User: The target is a SnoaL-like domain-containing protein.

Target sequence: MTTDTSTATTETIEAIEQAEAAWLVALTESEEAIAALLLEDSRAVHGPVGKIDDGRTFAHFTWTRRRHVFTRAEQLSITVRGTTAITTCLQEMHIIFDESLPPFPVQETVTRVWEETSEGWRLAHLHQSKRMPPV

Starting binder: MRKLTEEEFIELFDKIFEGEEGYKEVAEALLEQTENKRIKAFIKYFKDNPDEDNLEYLYYLLIDIYYILFIKN

This is the structural model for those sequences.
Amino acid sequence: MTTDTSTATTETIEAIEQAEAAWLVALTESEEAIAALLLEDSRAVHGPVGKIDDGRTFAHFTWTRRRHVFTRAEQLSITVRGTTAITTCLQEMHIIFDESLPPFPVQETVTRVWEETSEGWRLAHLHQSKRMPPV
Amino acid sequence: MRKLTEEEFIELFDKIFEGEEGYKEVAEALLEQTENKRIKAFIKYFKDNPDEDNLEYLYYLLIDIYYILFIKN
Repeated sequence: MTTDTSTATTETIEAIEQAEAAWLVALTESEEAIAALLLEDSRAVHGPVGKIDDGRTFAHFTWTRRRHVFTRAEQLSITVRGTTAITTCLQEMHIIFDESLPPFPVQETVTRVWEETSEGWRLAHLHQSKRMPPV
Repeated sequence: MRKLTEEEFIELFDKIFEGEEGYKEVAEALLEQTENKRIKAFIKYFKDNPDEDNLEYLYYLLIDIYYILFIKN
């Protein structure tokens, strides 16, 4: 994991790392778990053919049409700007399309924007882009 | 099995958006371009279950196979 912040406290960096980990877990747990980490007015830019969805629509689509059974992230980078944090990572997910097929692996580069609230850090924005399969 | 030239393969990137007929034609072509049984199983699944959301993942496979065939050394 790579952290690129010059002024952030260790406590803040750890909180963002925990939020990132919680997001990856939530993707495999439930629509409610995903939605709980999103700001009310959050936005998601995703898919190879391009979609811009509000966070609730993204949570529902992800859980009902793209059920994740595995998530992993590498090369996490965190930049903190006051009560906003911007993260980037290399993300892998395994998605179930049909019970008769093995999980489908997806490789993406992801930017997430987190905002600090009285309840903790919540996701304001994410952008997922397709990356080539590993060699 | 007939292997497409790069120019012929690139035409599939437009064809996949030409309705259900184009979508299925792309899936049929891709079945001939890979020997990977697992990938072929996904292509067959997407061919048999066309919809806007599954187009997204057939498109992922189109990109992956293009990369493997013509870009990766």

Advisor: All structures and outcomes here are computed predictions, with no experiment behind them.

User: How would Y59V/K72V change the binder's engagement with the target?

Advisor: Predicted engagement is about the same, so the starting design remains the running best. In binder helix 4, position 59 trades target V49 for neighboring P48, while position 72 lets go of target V135. Neither original contact seems essential.

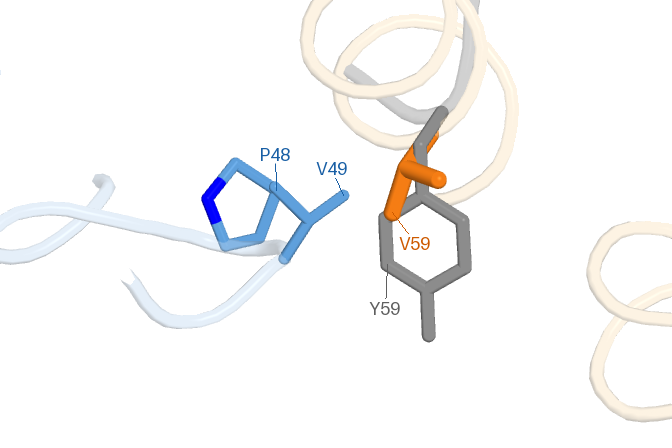
Binder Y59V beside target P48 and V49, with the old side chain gray, the new one orange and target residues blue. These views use one predicted model apiece and draw its polar contacts as dashes; a bond that most other predictions lack is treated as absent in the text.

User: How would binding shift if the binder took on F42H?

Advisor: It is predicted to strengthen, and F42H joins the running best. In helix 3, histidine keeps phenylalanine's contacts with target L101, P102 and F104, adds F97, and hydrogen-bonds to the P102 backbone. A polar ring may suit this patch, where greasy side chains lie beside accessible backbone.

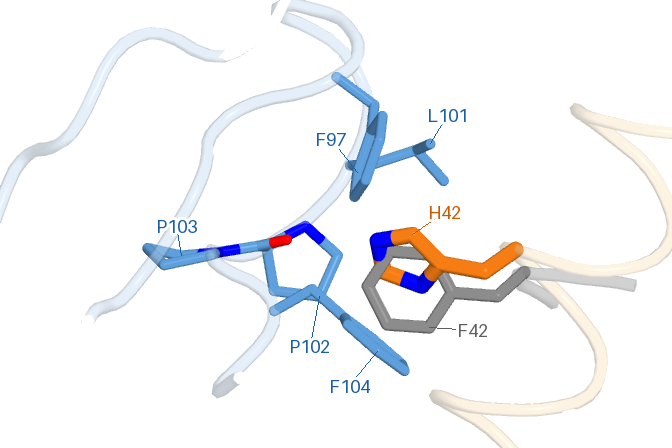
Binder F42H among target F97, L101, P102 and F104.

User: How should H42N/N54D rank against the running best?

Advisor: Below it in predicted binding. Binder N42 keeps the backbone hydrogen bond and target F104, but stops packing against F97, L101 and P102. In helix 4, binder N54 only grazes the target, whereas D54 forms salt bridges with its R65 and R66. Lost packing may outweigh these, though the replacements are not separated.

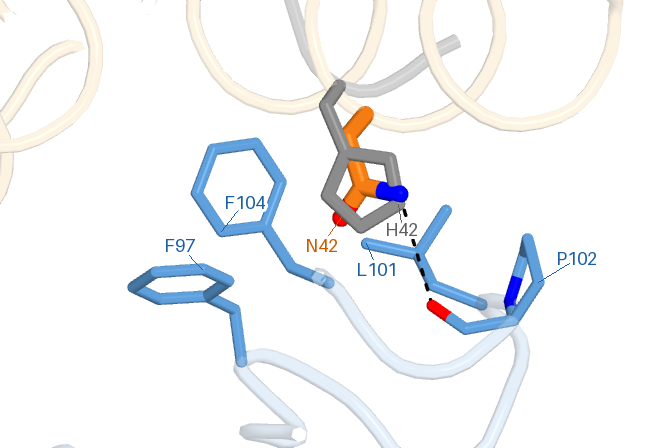
Binder H42N with target F97, L101, P102 and F104.

User: What would F17Y/F46D do to engagement?

Advisor: It greatly weakens predicted engagement. In the running best, F17 in helix 1 rests on target V49, and F46 in helix 3 on target F97. The new design cannot be placed reliably, so its contacts are unknown. A charge beside target F97 could be costly, but F17Y may contribute too.

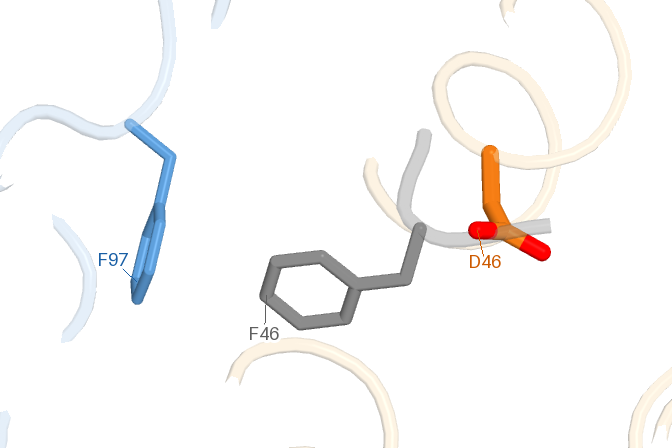
Binder F46D beside target F97.

User: Would binding shift with Y57R?

Advisor: No real shift is predicted, and Y57 stays. This helix 4 tyrosine lies against target R66, I95, F97 and V106. Arginine keeps F97 and V106, perhaps through its hydrocarbon stem, while bringing a like charge near target R66 at no evident net cost.

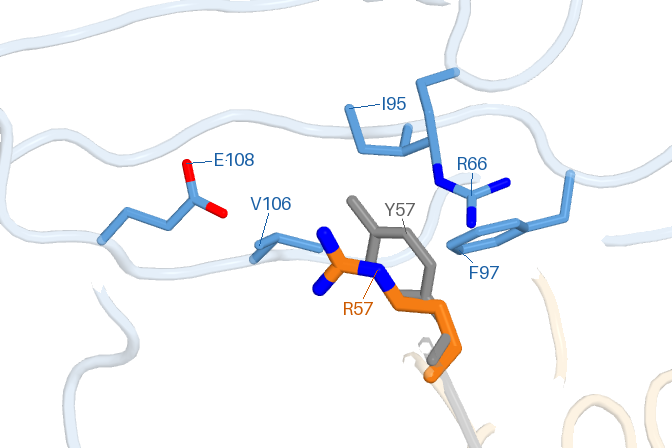
Binder Y57R among target R66, I95, F97 and V106.

User: Where does Y45L/D53V rank against the running best?

Advisor: Lower, by prediction. In helix 3, leucine keeps target D98 and L101 but loses tyrosine's packing and backbone hydrogen bond with F97. In helix 4, valine touches target F61 and R65 but cannot form aspartate's salt bridges to K51 and R65. Either loss could explain the drop.

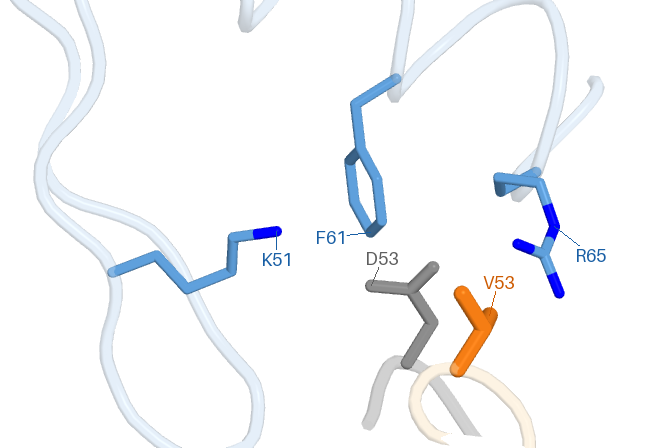
Binder D53V with target K51, F61 and R65.

User: How would K72V alone change engagement?

Advisor: Modelled engagement is essentially unchanged, so K72 stays. This lysine near the binder's end has no steady partner in the running best. Valine reaches target V135, but that peripheral contact seems to add little.

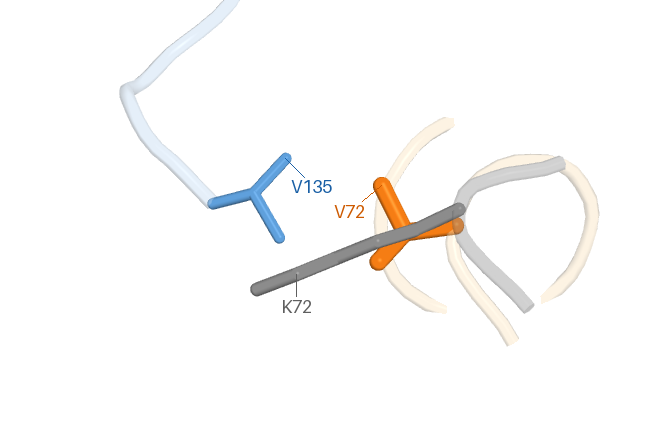
Binder K72V beside target V135.

User: How would binding respond to Y45Q/I63R?

Advisor: It is predicted to weaken sharply, leaving no trustworthy bound arrangement. The design removes binder Y45, which holds target F97, D98 and L101, and I63 in helix 4, which meets target M132. Making both hydrophobic contacts polar may be the cause, but neither replacement can be singled out.

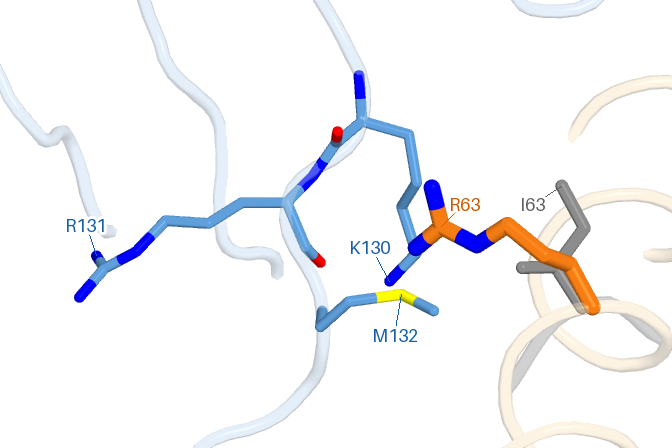
Binder I63R, overlaid on the earlier design's pose, with target K130, R131 and M132.

User: How should Y60L be ranked?

Advisor: Level with the running best in predicted binding, so it is not kept. In helix 4, leucine retains target P48 and K130 but gives up tyrosine's packing and backbone hydrogen bond with G47. That bond appears dispensable, though a new contact between binder I68 and target P133 may compensate.

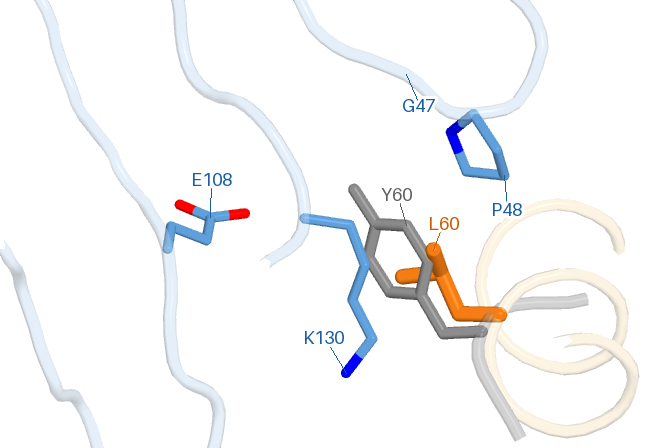
Binder Y60L with target G47, P48, E108 and K130.

User: Does E56T alter engagement?

Advisor: It leaves predicted engagement about the same, and E56 stays. In helix 4, threonine sits against target G47 and P48 just as glutamate does, suggesting that this contact needs neither length nor charge.

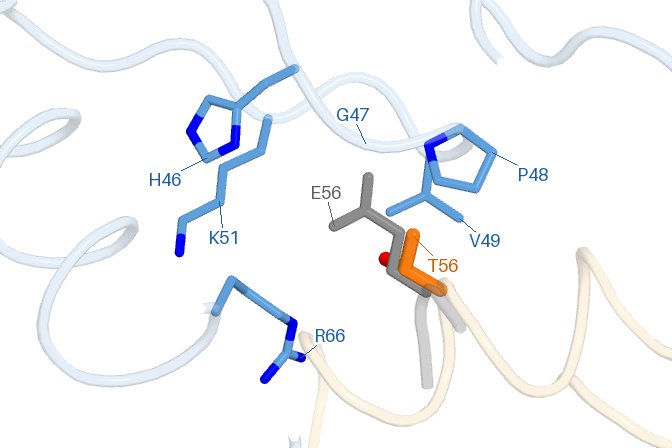
Binder E56T near target G47, P48, K51 and R66.

User: How would binding shift with R38F?

Advisor: It is expected to hold steady, so the running best stands. Arginine in helix 3 touches target P102, while phenylalanine spreads along P102, P103, F104 and P105. Binder Y57 meanwhile loses target I95. Broader contact does not automatically make a better design.

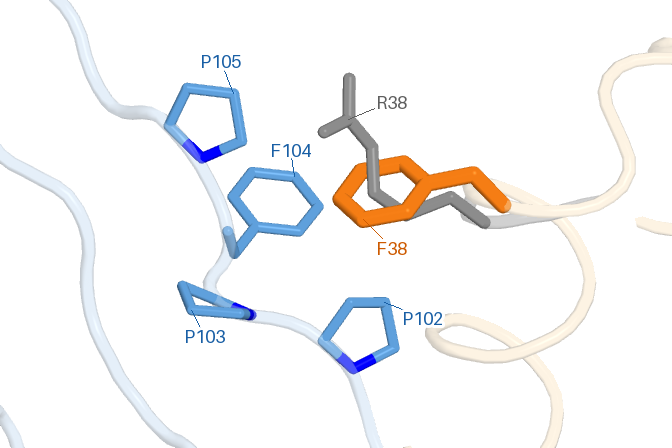
Binder R38F along target P102 to P105.

User: Where would H42Y/N73Q rank?

Advisor: Below the running best in the predictions. Binder Y42 hydrogen-bonds to the target backbone at P103 and F104 as well as P102, but loses histidine's contact with F97. The binder's terminal residue 73 has no steady contact either way. The larger ring may fit less well, although N73Q cannot be excluded.

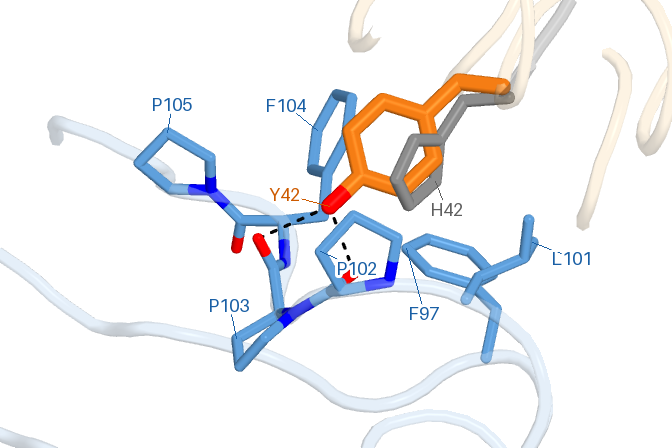
Binder H42Y with target F97 and L101 to P105.

User: How would F9M/Y60W change engagement?

Advisor: It strengthens predicted engagement, and both replacements join F42H in the running best. Binder W60 keeps target P48 and K130, loses G47, and adds V106 and E108. Its broad ring plausibly covers these target strands better. Nearby, binder R38 and I39 gain target F104. Position 9 in helix 1 has no steady target contact before or after, but an indirect contribution remains possible.

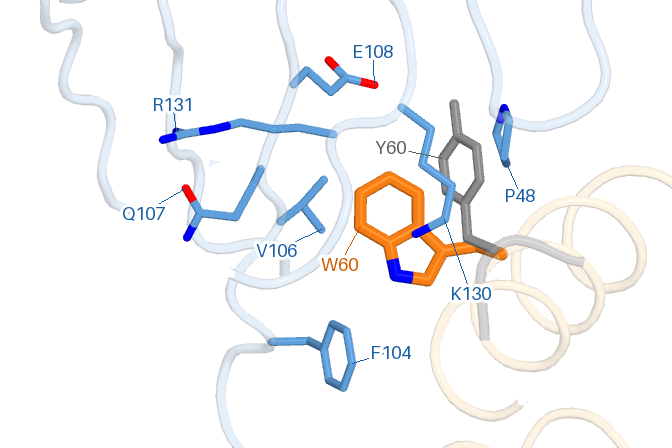
Binder Y60W among target P48, V106, E108 and K130.

User: What happens to binding with D64E?

Advisor: Little change is predicted, and D64 stays. In helix 4, the longer glutamate keeps target P133 but loses the salt bridge to K130, while binder W60 trades target V106 and E108 for M132. That salt bridge seems not to be decisive.

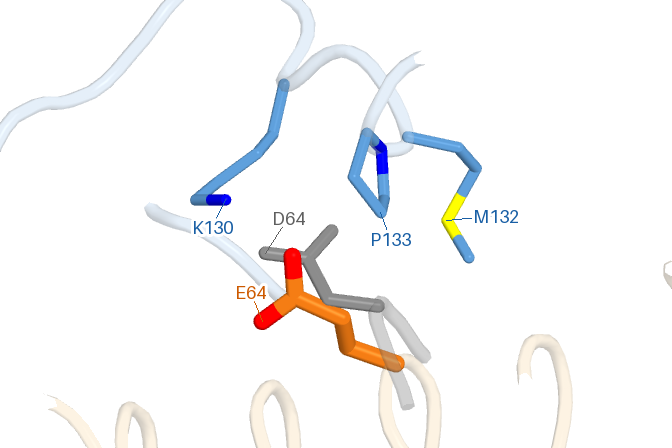
Binder D64E with target K130, M132 and P133.

User: How does Y57M rank against the running best?

Advisor: Above it in predicted binding, so Y57M is carried forward. Methionine keeps target R66 and F97 but drops V106, and binder R38 regains target P102. A flexible, uncharged chain may settle more easily here than tyrosine or arginine, though the contacts alone do not explain the gain.

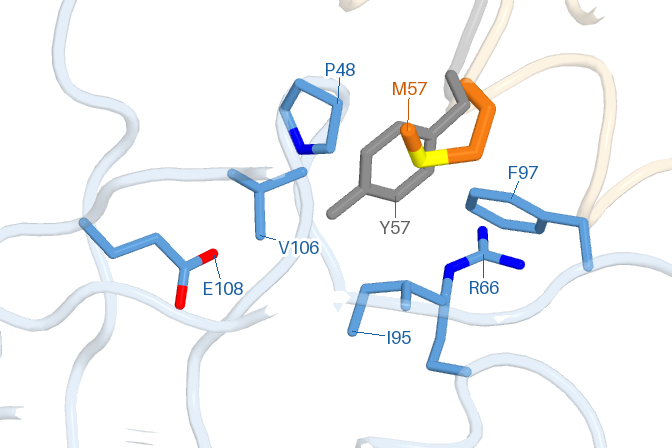
Binder Y57M among target R66, I95, F97 and V106.

User: What does I63M do to engagement?

Advisor: Computed engagement stays about level, and I63 remains. Both side chains lie against target K130 and M132, so the site seems to accept different hydrophobic shapes.

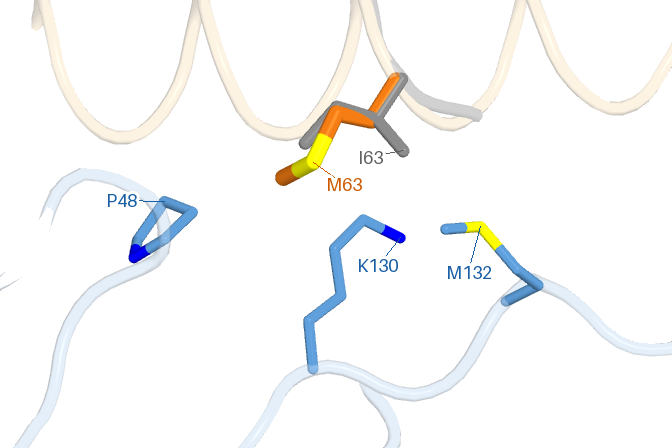
Binder I63M with target P48, K130 and M132.

User: How would binding shift if the binder took on R38D?

Advisor: It is not expected to shift appreciably, so R38 stays. Aspartate keeps target P102 but loses F104 and P105, while binder W60 picks up target F104. With positive, negative and aromatic residues faring alike, position 38 looks permissive.

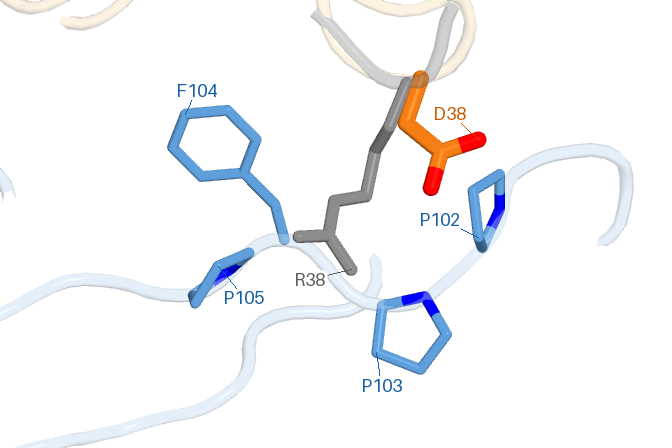
Binder R38D along target P102 to P105.

User: How should F46M be ranked?

Advisor: Below the running best in predicted binding, so F46 stays. Methionine still touches target F97, but binder M57 loses target R66. The rigid aromatic ring may pair better with target F97 and help position its neighbors.

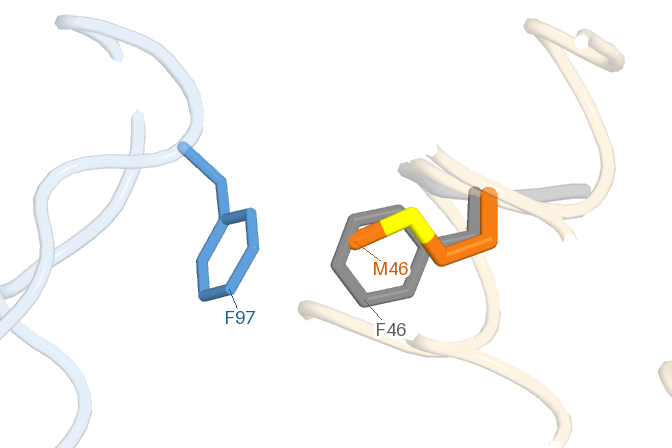
Binder F46M beside target F97.

User: Which design is best overall, and what does this target want?

Advisor: The best carries F9M/F42H/Y57M/Y60W. It is predicted to bind far better than the start, with a confidently modelled interface.

Final binder: MRKLTEEEMIELFDKIFEGEEGYKEVAEALLEQTENKRIKAHIKYFKDNPDEDNLEMLYWLLIDIYYILFIKN

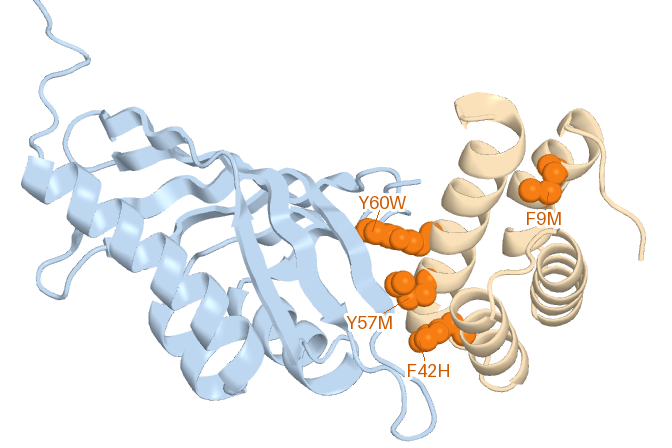
The whole final complex, with the target pale blue, the binder pale orange and side chains that differ from the start as orange spheres.

The predictions favor rings on binder helix 3 against the target's F97 to F104 stretch. Binder H42 and Y45 combine packing with backbone hydrogen bonds, and F46 supplies an aromatic face. On helix 4, they favor flexible methionine at 57, a hydrophobic residue at 63 and probably broad tryptophan at 60, whose gain comes together with F9M. An acid at binder position 53 appears to suit target K51 and R65.

Binder positions 38, 56, 59, 64 and 72 tolerate the replacements tried. The predictions argue against losing the ring at 46. On the less certain evidence of paired replacements, they also discourage a charge at 46 or 63, asparagine or tyrosine at 42, and giving up Y45 or D53.